# Fitting an antibody Fv to an arrestin-like domain

The surface covered by this antibody Fv spans a helical stretch, neighboring loops and several strands of an arrestin-like N-terminal domain-containing protein from an unclassified Picosynechococcus. All structures here are modeled, so every effect on binding is a prediction rather than a measurement.

Target sequence: MIDLQLEQSQIALSHTLSGEFTWQPDNPDKEPKSAKVSMAWFTEGRGTRDYQTVVSQSIEPERLLKFRQRPFEFQLAVPYDAPLTYNGHMFRLMWEVEVRIVFPGIFRPKEKVTQIIQVVPH

Starting Fv: VH: QVQLVQSGGGLVKPGGSLRLSCAASGFTLGLYAMSWIRQAPGKGLEWVSDISPKYDFTEYADFVKGRLTISRDNVKNSMYLHMNSLRVEDTAVYYCARYDLGFDVWGQGTLVTVSA VL: EIVMTQSPGTLSLSPGETATLSCRASQMLRINTVAWYQQRRGQAPRLLIYGASNRYTDTPDRFRGSGSGTDFILTISRLEPEDFAVYYCQYARPGTVTFGQGTKLEIK

In silico complex, binder last:
């Protein structure tokens, strides 16, 4: 289980979003292969959904395992040239922060959590 | 029953060495982050060192770097604190503890006395 | 570095009363991974509360944790004789484990 807490849910272009997450595995045998915190935008309201990761921060699996159930701090910078949040009738552009932990296995099992954020002009 | 049983300790002179032992029963010690925490007479709790699950990723409080070494033996389901160059201010009860949501399992404590 | 400061240092009460113990973090905590421990004389500490407000296994329901950010409270209702002990709060993050200095709850 992942608990994700953002300092704020609205952020301006060129500003840095701070947050923390904790990971509590469902059993003590669970060993991660990789982990990332990322920020992305995506579109809705047309055929194929566009999805673009704009920034990410990796966490070493050994550190994630040692410090499970302790808060990992992160900071993600919103690019100056990124698109703004847009909520139209036929088209939306949305942003999210994701914590993703990938485990060994054929189907690449994972745990993830996402939170929607708003990206506004500076 | 989940349990940590400690052994070792005793009286040593300054500059001496000791090895503290902490044996787990009812769980696999190597699957958890494990710590040593000490308490000087009449004082509060002070974190000393820890070791990661599965790996030998260790950390130490600044005051003990270079003198104390944590280790784990997965076959014996035990961990140790190797203490060298002991000082009078190292006199304390030393606890081993398992970290899971907090320090949820504690050993009974082992007294270390460093006296000239 | 985050410092956890407990108050009061000593609290003198009678059985049946309610105790309120405070723990203040030197910085705002975004995720409240604060734990509370009880240490009776001559014994190892015992985990009571984790995550600021969750009772650990076998913690009586008269023990209640609350708070967020910088201010955390342990409330003990209907004090029983065995509750007169020293209480520690604790915060941990990667690379850091910090205990408060303790609050002694003593019988009046």
């Amino acid at each position: 289980m992942i608990d994700l807490q953002l300092e704020q849910s609205q952020i301006a272009l060129s500003h840095t979003l701070s947050g923390e997450f904790t990971w509590q595995p469902d059993n003590p045998d669970k060993e991660p292969k990789s982990a990332k915190v990322s920020m992305a935008w995506f579109t809705e309201g047309r055929g194929t959904r566009d999805y673009q990761t704009v920034v990410s921060q990796s966490i070493e699996p050994e550190r994630l395992l040692k410090f499970r159930q302790r808060p990992f701090e992160f900071q993600l910078a919103v690019p100056y040239d990124a698109p703004l949040t847009y909520n139209g009738h036929m088209f939306r552009l949305m942003w999210e922060v994701e914590v993703r932990i990938v485990f060994p296995g054929i189907f690449r099992p994972k745990e993830k959590v996402t939170q929607i954020i708003q990206v506004v002009p500076h | 029953q989940v349990q940590l049983v400690q052994s070792g300790g005793g009286l040593v002179k300054p500059g001496g060495s000791l090895r503290l032992s902490c044996a787990a029963s009812g769980f696999t010690l190597g699957l958890y982050a494990m710590s040593w925490i000490r308490q000087a007479p009449g004082k509060g709790l002070e974190w000393v060192s820890d070791i990661s699950p599965k790996y030998d990723f260790t950390e130490y409080a600044d005051f003990v770097k270079g003198r104390l070494t944590i280790s784990r033996d997965n076959v014996k389901n035990s961990m140790y604190l190797h203490m060298n160059s002991l000082r009078v201010e190292d006199t304390a009860v030393y606890y081993c503890a398992r970290y899971d949501l907090g320090f949820d399992v504690w050993g009974q404590g082992t007294l270390v006395t460093v006296s000239a | 570095e985050i410092v956890m400061t407990q108050s009061p240092g000593t609290l003198s009460l009678s059985p049946g009363e309610t105790a309120t113990l405070s723990c203040r973090a030197s910085q705002m905590l975004r995720i409240n991974t604060v734990a509370w421990y009880q240490q009776r004389r001559g014994q190892a500490p015992r985990l009571l509360i984790y995550g600021a407000s969750n009772r650990y296994t076998d913690t009586p329901d008269r023990f209640r944790g609350s708070g967020s950010g910088t201010d955390f409270i342990l409330t003990i209702s209907r004090l029983e004789p065995e509750d007169f002990a020293v209480y520690y709060c604790q915060y941990a993050r990667p690379g850091t484990v910090t205990f408060g200095q303790g609050t002694k709850l003593e019988i009046k």

Numbering runs sequentially along each chain. Binder residues are marked VH or VL, and unmarked residues are the target's. Each step is compared with the template, the best design up to that point.

## Around Lys66 and Arg70

Problem: Are VH S52R and VL R93K tolerated together without loss of affinity?

Solution: No, predicted affinity falls sharply. In the template, VH Ser52 in CDR-H2 lies against Lys66, while VL Arg93 in CDR-L3 rests on Pro71 and pairs with Glu73. The variant yields no reliable complex. Arginine may crowd and repel Lys66, and lysine may pair less well with Glu73, but the two effects cannot be separated.

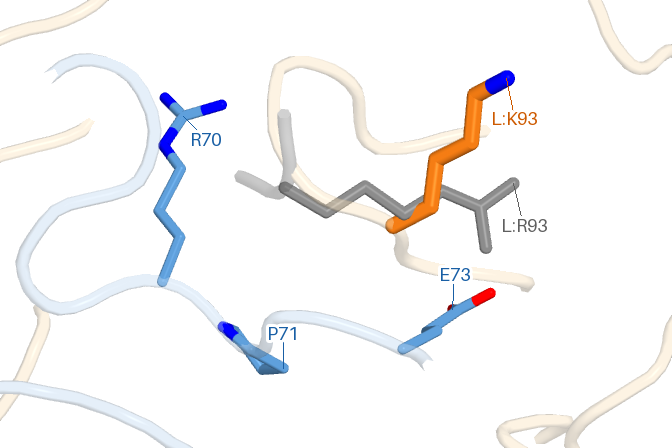
VL R93K is shown near Arg70, Pro71 and Glu73, with the old side chain gray, the new one orange and target residues blue. Here and below, any dashes link polar atoms that lie close in one sampled model; a bond that most other predictions lack is treated as absent in the text.

Problem: Tighter or looser binding after VH D50W?

Solution: Much looser, the model predicts. VH Asp50 in CDR-H2 forms salt bridges with Lys66 and Arg70, whereas the tryptophan variant cannot be placed with confidence. Trading a small counter-charge for a bulky neutral ring probably suits this basic patch poorly.

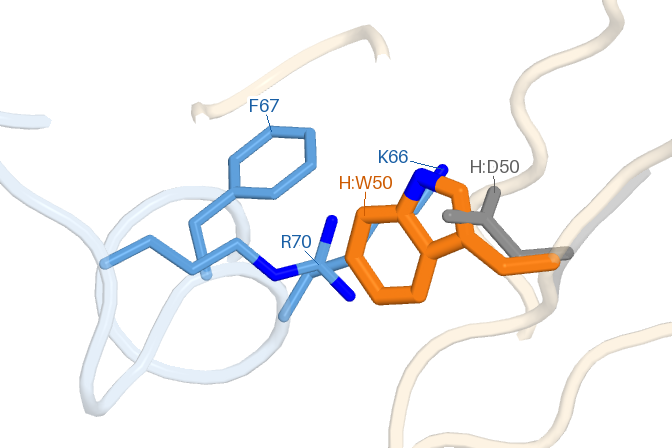
VH D50W is laid onto the template's pose beside Lys66, Phe67 and Arg70.

Problem: Is VH A33P an upgrade?

Solution: Yes, a large predicted upgrade, and it becomes the template. VH Ala33 in CDR-H1 only grazes Lys66 and Arg70, and proline just adds light touches on Leu65 and Arg68. More changes in CDR-H2: VH Lys54 gains a salt bridge with Asp29, VH Phe57 reaches Glu62, and VH Asp50 settles against Lys66 while losing its bridge to Arg70. Proline restricts the backbone, so it may help by shaping the loops.

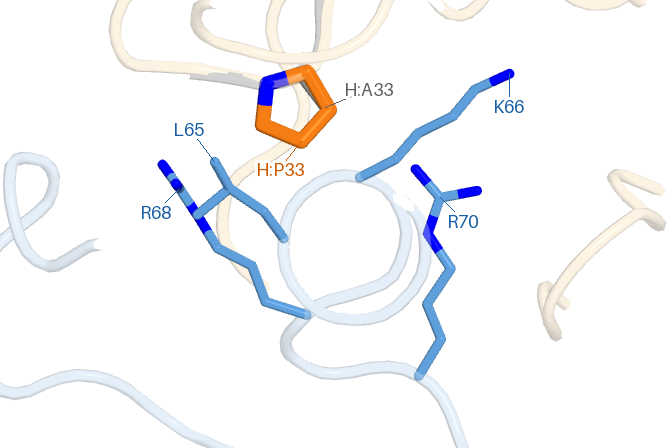
VH A33P is shown with Leu65, Lys66, Arg68 and Arg70.

## The CDR3 loops and the strand face

Problem: Is VL A92R tolerated without loss of affinity?

Solution: No, the computed loss is large. VL Ala92 in CDR-L3 sits against Arg70, and with arginine there the model finds no dependable binding mode. The longer side chain probably lacks room, and like charges may add to the cost.

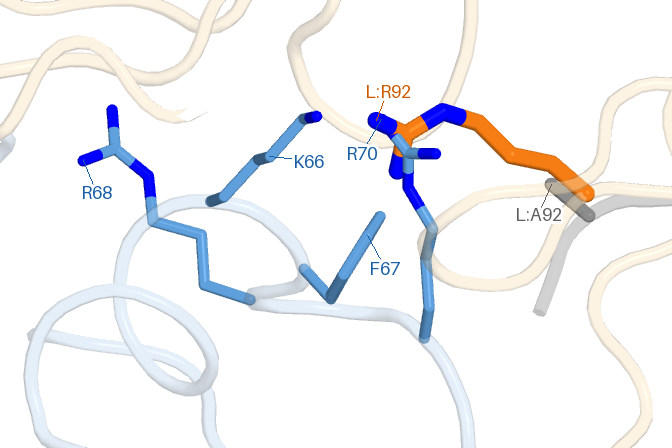
VL A92R is laid onto the template's pose near Lys66, Phe67, Arg68 and Arg70.

Problem: Tighter or looser binding after VH Y99L and VL R93P?

Solution: Far looser, by prediction. VH Tyr99 in CDR-H3 leans on Arg70, and VL Arg93 now bridges both Glu20 and Glu73. The variant's contacts are unresolved. Leucine lacks an aromatic face for Arg70 and proline lacks a charge for the glutamates, so either could be responsible.

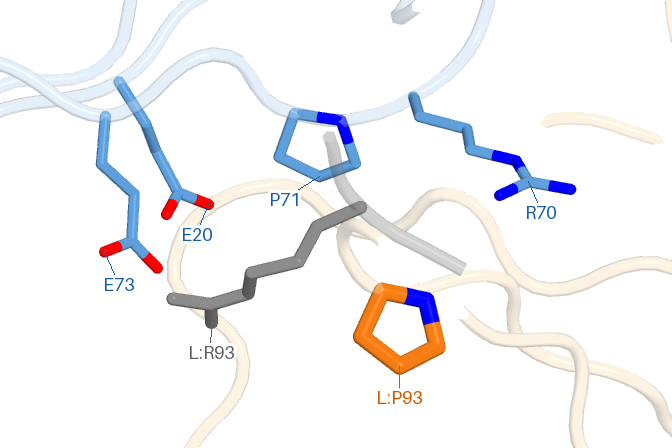
VL R93P is shown with Glu20, Arg70, Pro71 and Glu73.

Problem: Is the combination of VH S52L, VH L101I and VL R30Y an upgrade?

Solution: No, a steep predicted downgrade. In the template, VH Ser52 meets Lys66, VH Leu101 in CDR-H3 holds Gln69 through packing and a backbone hydrogen bond, and VL Arg30 in CDR-L1 pairs with Glu7 and Glu73. No trustworthy arrangement emerges afterward. Added bulk near Lys66, altered branching near Gln69 and the lost charge are all possible causes.

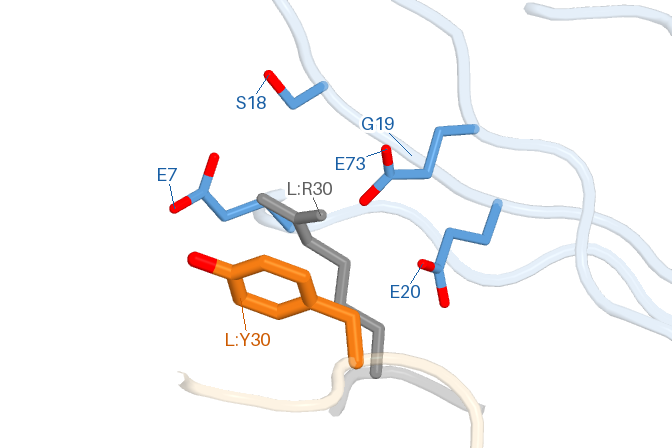
VL R30Y is laid onto the template's pose near Glu7, Ser18, Gly19, Glu20 and Glu73.

Problem: Is VL R93W tolerated without loss of affinity?

Solution: No, modeled affinity drops heavily. Tryptophan cannot reproduce the salt bridges from VL Arg93 to Glu20 and Glu73, and the variant's placement is uncertain. Because this replacement comes alone, it shows that the position matters, plausibly through arginine's charge and reach.

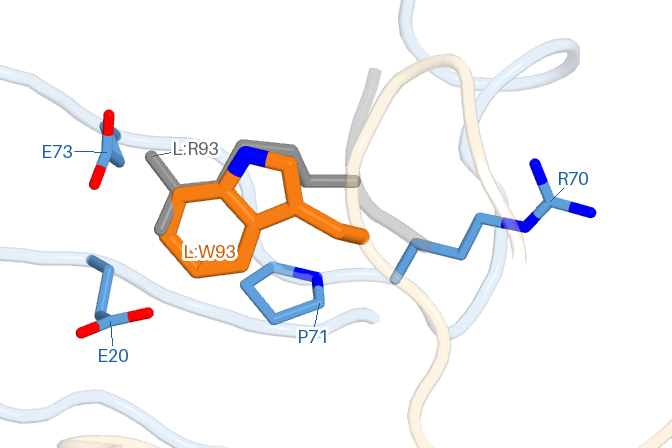
VL R93W is shown beside Glu20, Arg70, Pro71 and Glu73.

Problem: Tighter or looser binding after VH L101Y, VL I31F and VL P94N?

Solution: Tighter in the prediction, and all three enter the template. VH Tyr101 keeps leucine's hold on Gln69 and also reaches Gln24. VL Phe31 in CDR-L1 covers Gln5, Glu20, Phe21, Thr22 and Pro71 as isoleucine does and extends to Asp3 and Leu4, though a backbone hydrogen bond to Glu20 disappears.

In CDR-L3, VL Pro94 lies on Phe67, Pro71 and Phe72. Asparagine retains both phenylalanine contacts and adds hydrogen bonds to the backbones of Pro71 and Glu73. Unlike proline, it has a backbone NH and a polar side chain to offer. Broader coverage and new bonds may outweigh the losses, including VH Phe57's backbone bond to Lys66, but no single replacement can be credited.

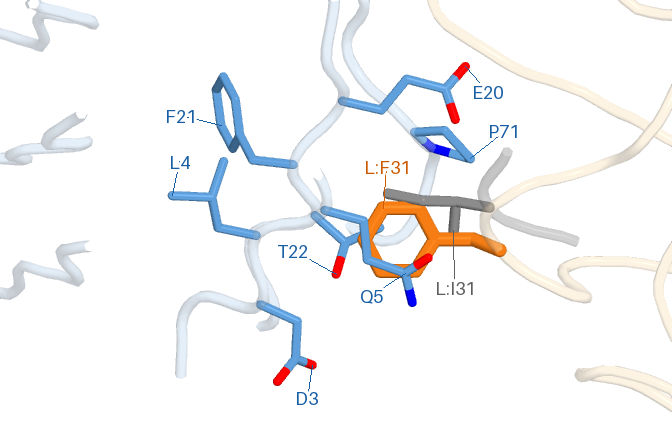
VL I31F is shown with Asp3, Leu4, Gln5, Glu20, Phe21, Thr22 and Pro71.

## The rim and the helical stretch

Problem: Is VH T58A with VL T96P an upgrade?

Solution: Yes, a predicted upgrade, and both are carried forward. VH position 58 in CDR-H2 only brushes Lys66 before and after, while VL position 96 in CDR-L3 gives up a faint touch on Arg70. Nearby, the backbone of VL Gly95 gains a hydrogen bond to Arg70, and VH Lys54 packs against Asp29. Meanwhile VH Phe57 leaves Phe67 and VL Ala92 eases off Arg70. Direct contacts do not explain the gain, which may come from loop shape.

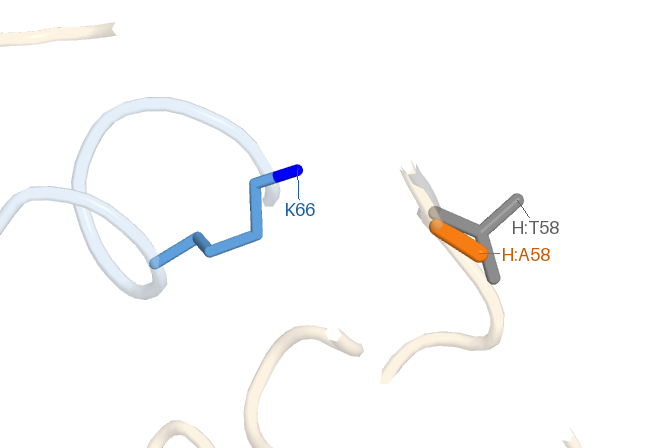
VH T58A is shown next to Lys66.

Problem: Is VH P33E tolerated without loss of affinity?

Solution: No, expected affinity is far lower. VH Pro33 now rests on Lys66. Glutamate instead forms a salt bridge with Arg70, and VH Asp50 regains its own. However, VH Leu31 and VH Lys54 lose their packing on Asp29, and VH Tyr32 leaves Pro28. The new charge pairs apparently cannot make up for losing proline and loosening the hold on that loop.

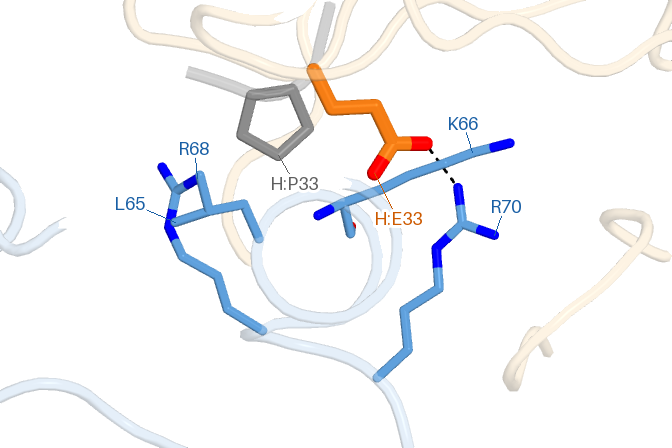
VH P33E is shown with Leu65, Lys66, Arg68 and Arg70.

Problem: Tighter or looser binding after VL A92Y?

Solution: Much looser, as computed. Tyrosine presses on Arg70, which alanine only skims, but VL Arg93 loses its backbone hydrogen bond to Arg70 and its packing on Glu73. VL Arg30 also stops packing on Gln5. As with arginine at this position, a large side chain seems to disturb the fit.

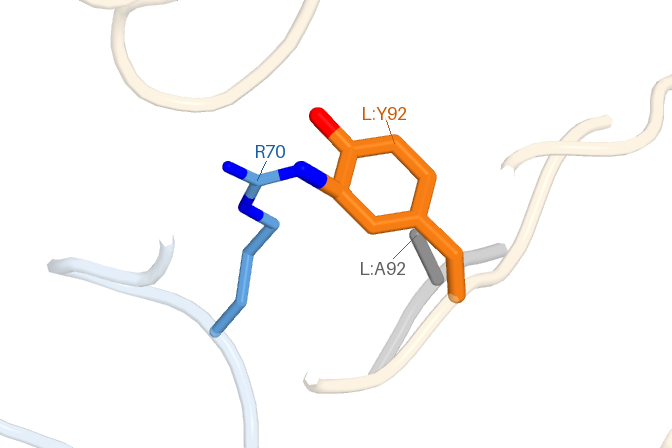
VL A92Y is shown beside Arg70.

Problem: Is VH L31I with VH S52R an upgrade?

Solution: No, the model marks a major downgrade. VH Leu31 in CDR-H1 covers Pro28 and Asp29 and bonds to Arg68 through its backbone, while VH Ser52 adjoins Lys66. The variant has no credible docked structure. Every enlargement of VH Ser52 accompanies a large loss, which suggests limited space, although none is tested alone.

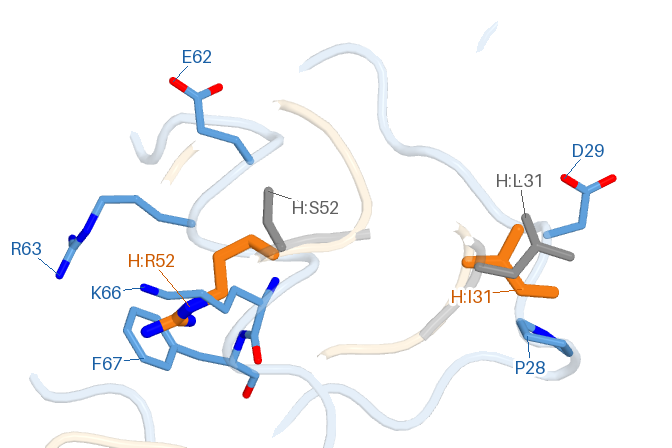
VH S52R and VH L31I are laid onto the template's pose near Pro28, Asp29, Glu62, Arg63, Lys66 and Phe67.

Problem: Are VH P33A and VH P53F tolerated together without loss of affinity?

Solution: No, a severe loss is predicted. VH Pro33 contacts Lys66, and VH Pro53 in CDR-H2 nestles against Leu65 and Lys66. Without them, the model cannot settle on a complex. The return to alanine undoes an earlier gain and probably contributes, while phenylalanine may crowd the helix.

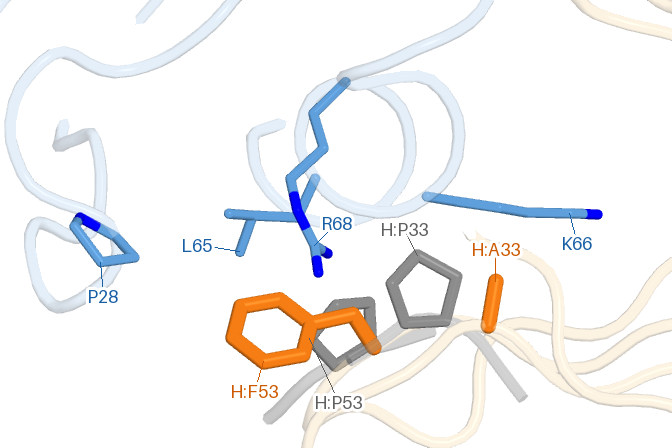
VH P53F and VH P33A are shown with Pro28, Leu65, Lys66 and Arg68.

Problem: Tighter or looser binding after VH F57H, VL F31R and VL R93Y?

Solution: Far looser, according to the model. VH Phe57 in CDR-H2 lies along Glu62, Arg63 and Lys66, VL Phe31 spreads over the strands, and VL Arg93 bridges Glu20 and Glu73. The variant's interface cannot be read reliably. Two nonpolar rings become polar side chains and the glutamates lose their partner, so the cause may be shared.

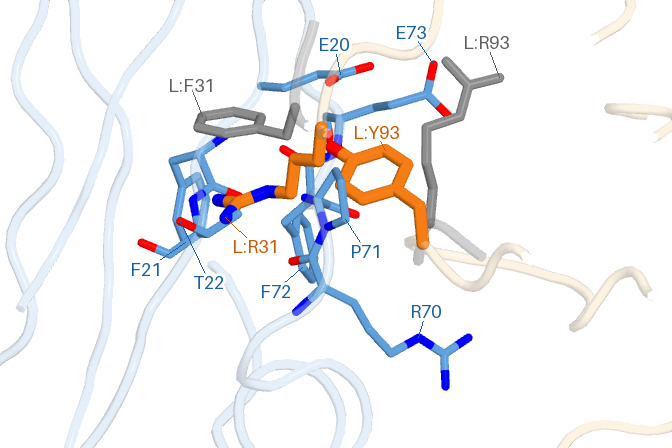
VL F31R and VL R93Y are laid onto the template's pose near Glu20, Phe21, Thr22, Arg70, Pro71, Phe72 and Glu73.

## The whole interface

The best design carries VH A33P, T58A and L101Y with VL I31F, P94N and T96P. It is predicted to bind far better than the starting Fv, with a confidently modeled interface.

Final Fv: VH: QVQLVQSGGGLVKPGGSLRLSCAASGFTLGLYPMSWIRQAPGKGLEWVSDISPKYDFAEYADFVKGRLTISRDNVKNSMYLHMNSLRVEDTAVYYCARYDYGFDVWGQGTLVTVSA VL: EIVMTQSPGTLSLSPGETATLSCRASQMLRFNTVAWYQQRRGQAPRLLIYGASNRYTDTPDRFRGSGSGTDFILTISRLEPEDFAVYYCQYARNGPVTFGQGTKLEIK

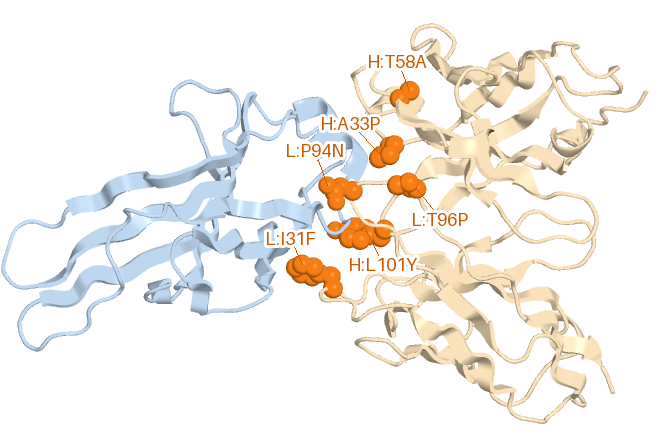
The final complex shows the target in pale blue, the binder in pale orange and the side chains changed from the start as orange spheres.

Around Lys66 and Arg70, the predictions favor an acid at VH 50, proline at VH 33 and a small residue at VL 92. VH Ser52, VH Pro53, VH Phe57 and VH Tyr99 also line this region and seem worth keeping, though each is changed only in combination.

On the strand face, they favor arginine at VL 93 for Glu20 and Glu73, with VL Arg30 retained opposite Glu7. Aromatic rings at VL 31 and VH 101 and a hydrogen-bonding asparagine at VL 94 are favored as a group, as are VH Ala58 and VL Pro96.

The predictions argue against bulk at VH 50 or VL 92, against stripping charges that face opposite charges, and against adding a contact to Arg70 at the expense of the surrounding loops.